User: What surface does this minibinder cover on its target, a DUF6924 domain-containing protein from Catenuloplanes?

Target: MTLPIPPDAQGLLLRTDFTDDAAWDTFRKTLQRHLDDYRASMLFVDDRAHAGLTPGGLVRLAEGDEDLAFAFLADEEAINDPEHPVIAVDLADEPGRAFRVVASELFSVQTNLDLATTDFADFARMAGRDGVYRGGA

Starting binder: MSPPKYVARVRELEKNYFEVVLEDEDGTVIATLEIRQKRRSPSRLGGILMLAGWVVARANDVDEVEVDMTALRDRYPHLGKARINV

Predicted structure:
């Protein structure tokens, strides 16, 4: 099984929790609202084959793919929590390293990772004690 | 279409290392952004460089920019230029 390769500067997000389709739809619309502020976009992968996929599992799926430096996972917490803390996963520098990023900061993080203006490890270190990055405070 | 007031010129400083230079209509350099691609990603490179042009324009309060990648055509023949709103 291989990951889709998003064209252009599109992020890749994989759904990993399939317990509530309405919550997933609301989550997607919330992220789309944040996209309206950015040129880049997100490819949403809604495939039950990825149920329960972990950062380590994502690294294995991405093996041999030179086009992806990072990707996102949407688990139960990401879909259902009002802040939508999405899991960011490093696929390049420290494969499998992860932190959560709230929806309101997601596309800023995606842009900076795409441009390599901030390293994945730097974002991971800026996450709060709960592992969630909420902005550059 | 009228000539652009701002151009983000892109060139490759060395393999996988790019410079995006924002210029006004007189050719005055307003800002520079440098990008190193961590992965070889030819299918995504154009979009990433367009995004870099957008970022440098937005950071400098420019509302429309022409991102010009034509200097890269020797290695990336499909790259051109496009005008985008910021």

Model: It covers acidic target loops bearing Asp8, Asp67 and Asp93, a helical patch of Thr111, Asp114 and Leu115, and the stretch from Asp37 to Arg39. All structures and binding outcomes here are computed, not measured. Each trial mutates the parent sequence, the best binder so far, and is compared with it.

User: Does Arg40 to Leu with Arg44 to Glu improve binding?

Model: No, predicted binding is far worse, with no reliable pose. In the parent, Arg44 forms a salt bridge with target Asp114 and hydrogen bonds to the backbone of Asp8 and Asp67. Glutamate may be repelled there, though Leu40 could also contribute.

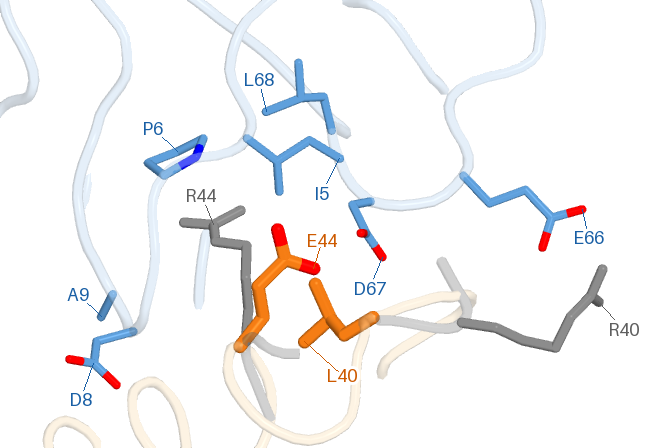
Arg44 to Glu and Arg40 to Leu on the parent's pose, with old side chains gray, new ones orange and target residues, including Asp8 and Asp67, blue. Only one of the repeated predictions is pictured each time, with dashes for its possible hydrogen bonds; the text goes by what most predictions agree on, which may be fewer bonds.

User: Suppose Arg44 to Tyr and Gly46 to Pro are introduced. What happens?

Model: Predicted binding improves, and both mutations carry forward. Tyr44 lies against target Asp8 and Asp67 and hydrogen bonds to the backbone of Pro6, while binder Arg36 gains a backbone bond with target Leu115. Pro46 makes no lasting contact but might stiffen the start of its helix.

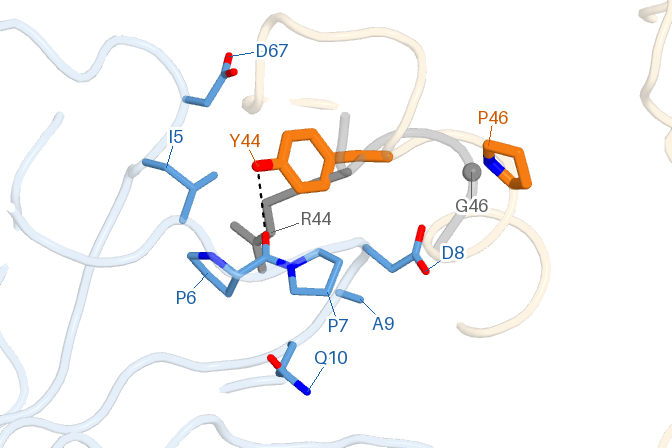
Arg44 to Tyr and Gly46 to Pro, near target Pro6, Asp8 and Asp67.

User: Should Ile35 to Val with Arg39 to Glu bind worse than the parent sequence?

Model: Yes, far worse in the prediction, which finds no dependable placement. The parent's strand residue Ile35 rests on target Leu115, and its loop residue Arg39 on target Asp67. Valine shortens a hydrophobic contact, and glutamate probably suits the acidic surface poorly.

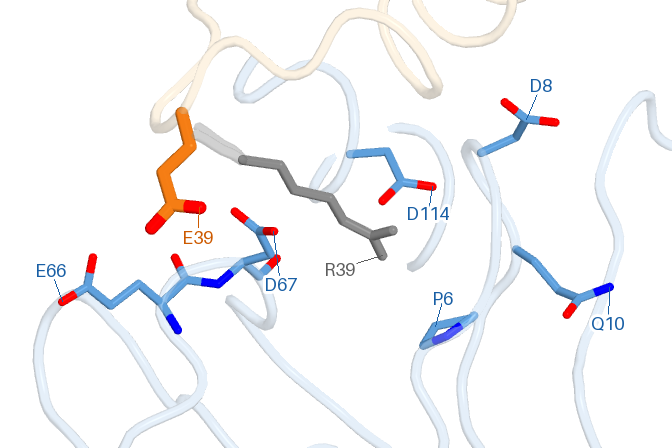
Arg39 to Glu on the parent's pose, near target Glu66, Asp67 and Asp114.

User: How do Tyr44 to Phe and Arg58 to Lys change affinity?

Model: They are predicted to lower it sharply. Phe44 still meets target Asp8 and Asp67 but lacks the hydroxyl that bonds to Pro6. Farther along the binder's helix, Lys58 loses arginine's hydrogen bond to the target's Asp37 backbone. The two losses are not tested separately.

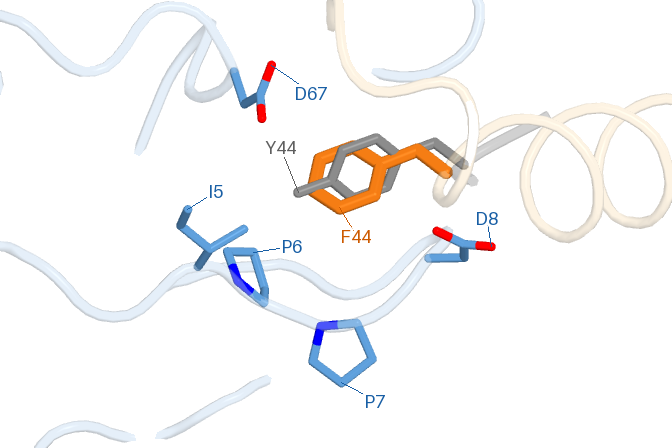
Tyr44 to Phe, near target Pro6, Asp8 and Asp67.

User: Does Glu34 to Tyr with Arg58 to Met strengthen binding?

Model: No, computed binding falls steeply and the pose becomes uncertain. Binder Glu34 only grazes target Thr117, so the likelier cause is Met58, whose side chain cannot donate a hydrogen bond to target Asp37.

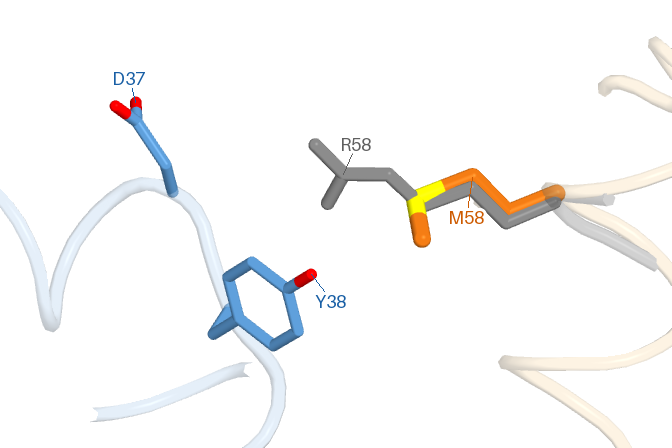
Arg58 to Met on the parent's pose, near target Asp37 and Tyr38.

User: Suppose the binder takes Glu34 to Lys and Ser43 to Val. What follows?

Model: Binding is expected to improve, and this becomes the parent sequence. The contacts do not explain it: Lys34, on the strand, still only brushes target Thr117, and loop position 43 has no stable contact before or after. A more positive charge may suit this acidic target.

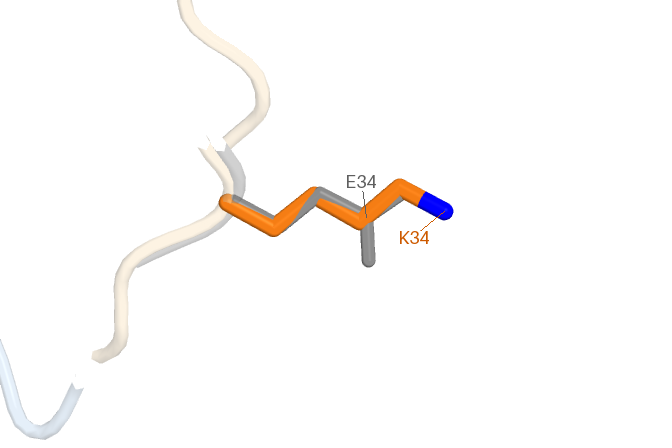
Glu34 to Lys, with no target residue close enough to draw.

User: Should Arg36 to Val with Leu51 to His bind less well than its parent?

Model: Yes, it is predicted to bind far worse. Val36 keeps the backbone bond with target Leu115. In the helix, His51 gains a bond to the target's Tyr38 backbone but loses contact with Leu115, as does binder Val55. New polar contacts apparently cannot replace that hydrophobic packing.

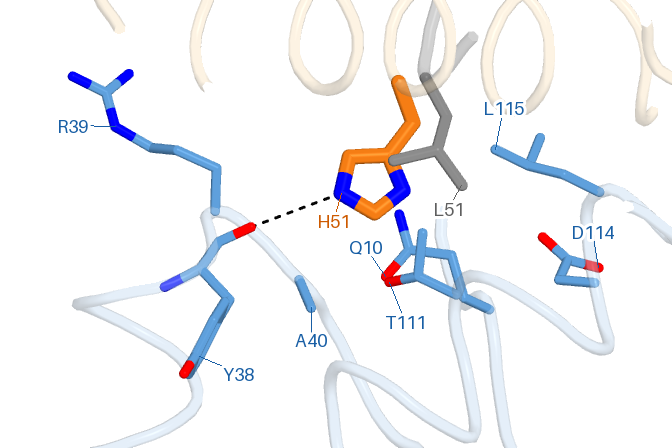
Leu51 to His, near target Tyr38, Thr111 and Leu115.

User: What do Arg39 to Tyr and Arg58 to Trp do to affinity?

Model: Modelled affinity drops greatly, and no convincing complex forms. The parent's Arg39 now pairs with target Asp114 and bonds to the backbone of Gln10, while its Arg58 holds target Asp37. Neutral aromatic rings probably cannot reproduce these interactions.

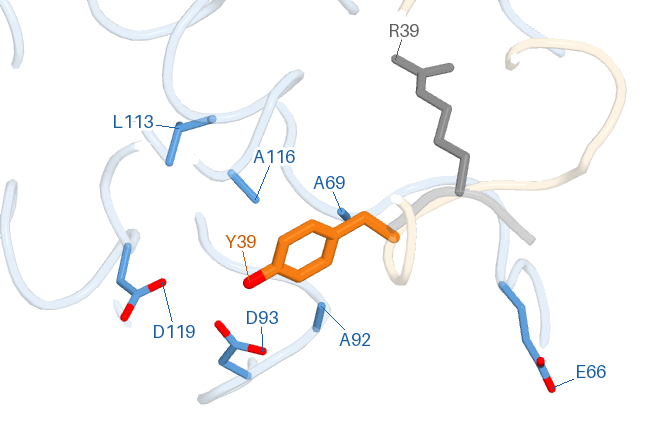
Arg39 to Tyr on the parent's pose, near target Glu66, Ala92 and Asp93.

User: Do Lys38 to Tyr and Met50 to Lys help binding?

Model: No, predicted binding is much weaker. In the binder's loop, Tyr38 trades a salt bridge with target Asp93 for contact with Ala69. Target Arg39 also loses its contact with binder Ile84 and a light touch from Met50. The missing charge pair is a plausible cause.

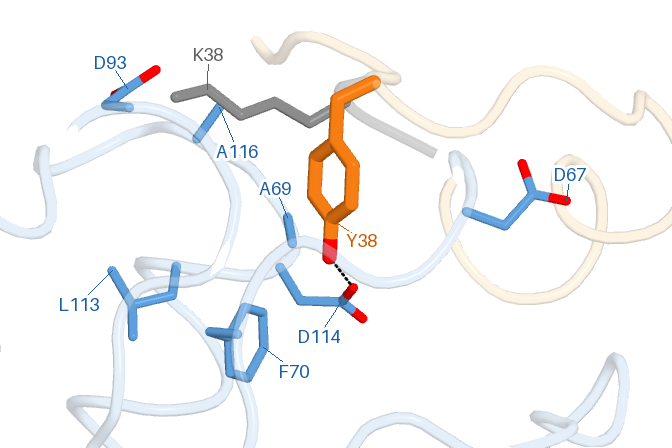
Lys38 to Tyr, near target Ala69, Asp93 and Ala116.

User: Suppose Arg36 to Ala and Ile48 to His go in. What happens?

Model: Binding is expected to weaken greatly, though the contacts do not clearly show why. Ala36 keeps its backbone bond, and His48, in the helix, stays against target Asp114, hydrogen bonds to it and reaches Ala9. Burying a polar ring may cost more than the bond returns.

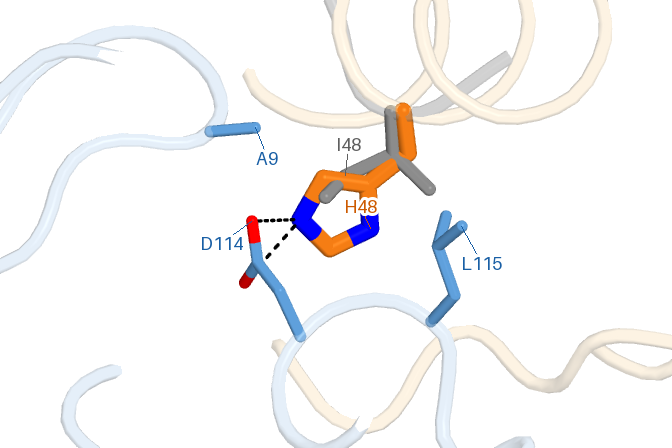
Ile48 to His, near target Ala9, Asp114 and Leu115.

User: Should Arg40 to Pro with Ser41 to Lys bind worse than the parent sequence?

Model: Yes, far worse by prediction, with no settled pose. Both parent residues hydrogen bond to target Asp67 through their backbones, so changing them together may distort the loop.

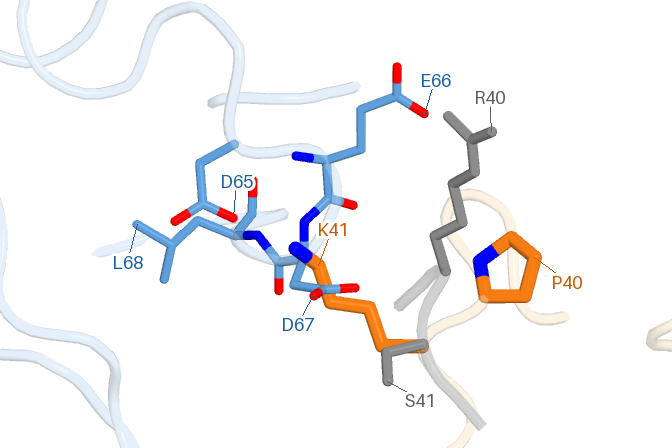
Arg40 to Pro and Ser41 to Lys on the parent's pose, near target Glu66 and Asp67.

User: How do Arg36 to Met and Ile48 to Lys affect affinity?

Model: They lower predicted affinity. Met36 retains the backbone bond, and Lys48 gains both a salt bridge and a hydrogen bond with target Asp114. Stripping water from lysine may offset those gains, or losing Arg36's charge may matter.

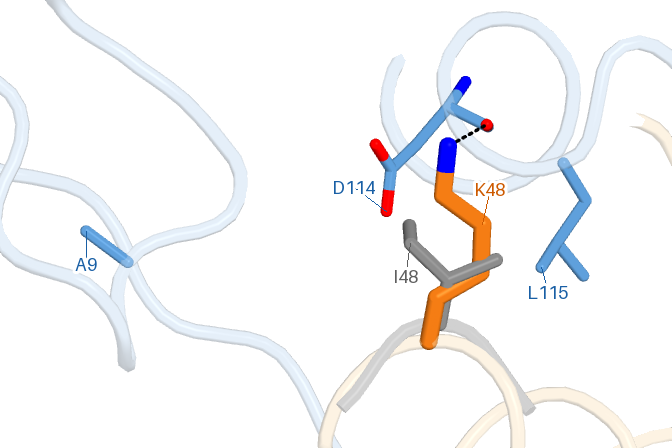
Ile48 to Lys, near target Ala9, Asp114 and Leu115.

User: Does Arg40 to Pro with Tyr44 to Lys improve binding?

Model: Yes, predicted binding rises, and both mutations are kept. The new residues only skim the target, and bonds to target Pro6 and Asp67 are lost. However, binder Lys38 gains a salt bridge with target Asp119, and binder Arg39 gains contact with target Glu66, suggesting a better seated loop. Since Pro40 is tolerated here, Lys41 may explain the earlier drop.

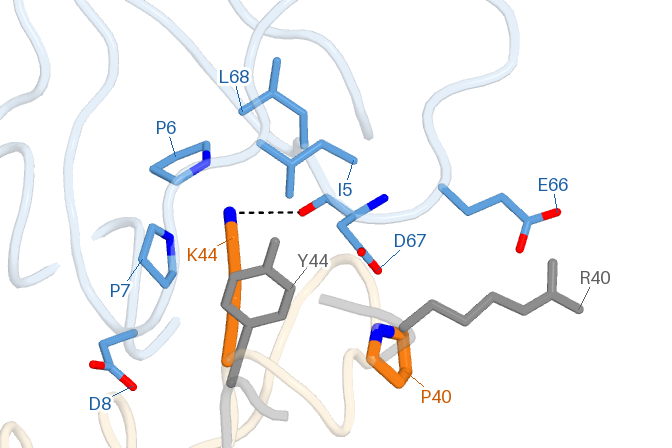
Tyr44 to Lys and Arg40 to Pro, near target Pro6, Asp8 and Asp67.

User: Suppose Lys44 to Trp and Gly47 to Tyr are made. What follows?

Model: Computed binding weakens severely, leaving the binder's placement unclear. Both helix positions lie just within reach of the target loop around Asp8, and two bulky rings may crowd it.

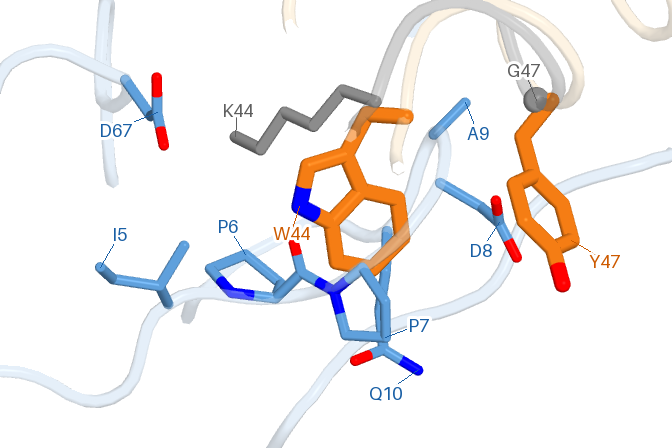
Lys44 to Trp and Gly47 to Tyr on the parent's pose, near target Pro6, Asp8 and Ala9.

User: Should Gly47 to Arg with Leu51 to Lys bind less well than its parent?

Model: Yes, predicted binding is far worse, without a trustworthy pose. Binder Leu51 nestles among target Ala9, Arg39, Thr111, Asp114 and Leu115. Lysine would probably bury a charge there, and arginine may not fit in glycine's space.

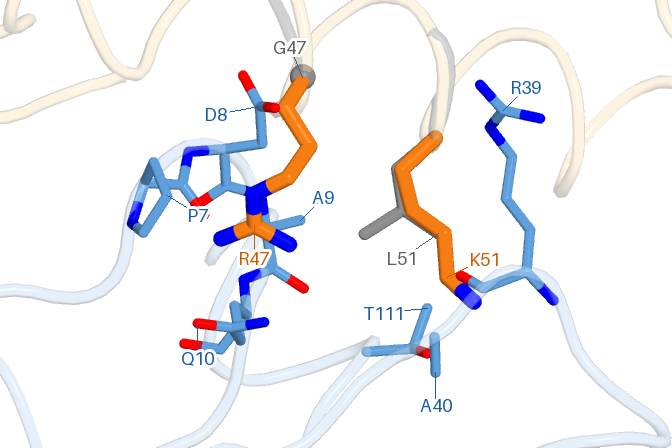
Leu51 to Lys and Gly47 to Arg on the parent's pose, near target Ala9, Arg39 and Thr111.

User: How do Lys38 to Gly and Arg39 to Gly change affinity?

Model: Expected affinity falls sharply, and no clear pose emerges. Glycines remove Lys38's salt bridges with target Asp93 and Asp119, and binder Arg39's bonds to the target backbone at Leu68 and Leu91. They probably loosen the loop too.

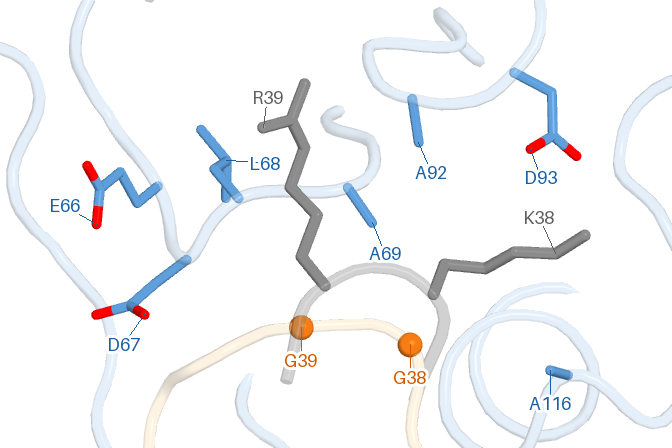
Arg39 to Gly and Lys38 to Gly on the parent's pose, near target Glu66, Leu68 and Asp93.

User: Does Leu33 to Gln with Arg36 to Leu strengthen binding?

Model: No, it is predicted to bind far worse. Leu36 loses the backbone bond with target Leu115, which strand position 33 also stops brushing. Binder Lys38 and Arg39 lose some packing. Despite new hydrogen bonds elsewhere, the loop seems to shift unfavorably.

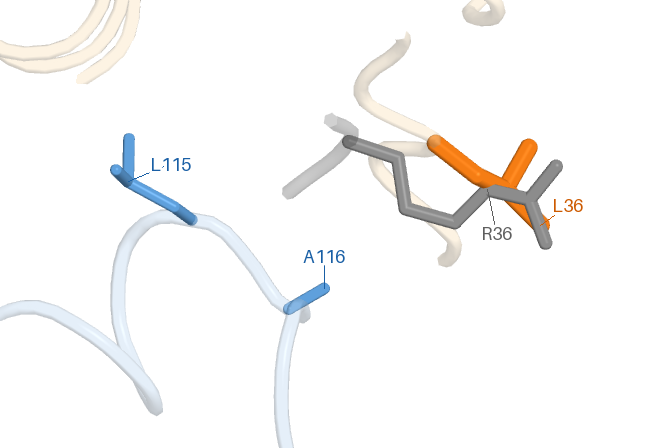
Arg36 to Leu, near target Leu115 and Ala116.

User: Which design ranks best overall?

Model: It carries Glu34 to Lys, Arg40 to Pro, Ser43 to Val, Arg44 to Lys and Gly46 to Pro, and is predicted to bind far better than the start, with a confidently modelled interface.

Final binder: MSPPKYVARVRELEKNYFEVVLEDEDGTVIATLKIRQKRPSPVKLPGILMLAGWVVARANDVDEVEVDMTALRDRYPHLGKARINV

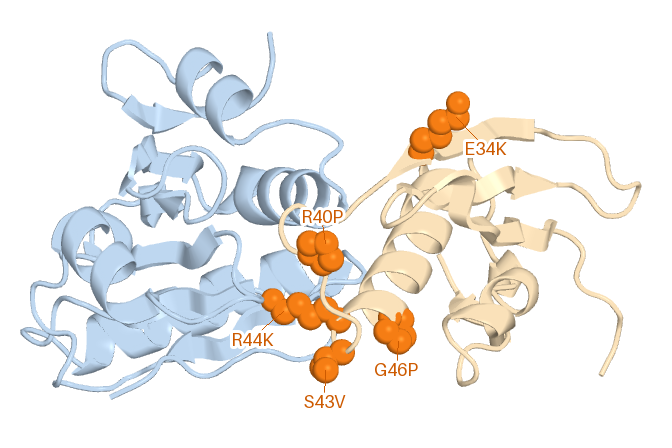
The final complex, with the target pale blue, the binder pale orange and side chains that differ from the start as orange spheres.

User: What does this target want from a binder?

Model: The predictions favor a positive loop, with binder Lys38 pairing with target Asp93 and Asp119, and binder Arg39 bonding to the target backbone. Nearby, Ser41 bonds to target Asp67, and Arg36's backbone to target Leu115.

They also favor aliphatic side chains, with binder Ile35, Leu51, Ala52 and Val55 around target Leu115, and Ile48 against target Ala9 and Asp114. Binder Trp54 and Ile84 rest on target Arg39, while binder Arg58 reaches the target's Asp37 backbone.

Because the mutations come in pairs, individual preferences remain inferences. The predictions argue against acidic residues at binder positions 39 and 44, polar ones at 48 and 51, bulk at 47, and replacing Arg36, Lys38, Arg39 or Arg58.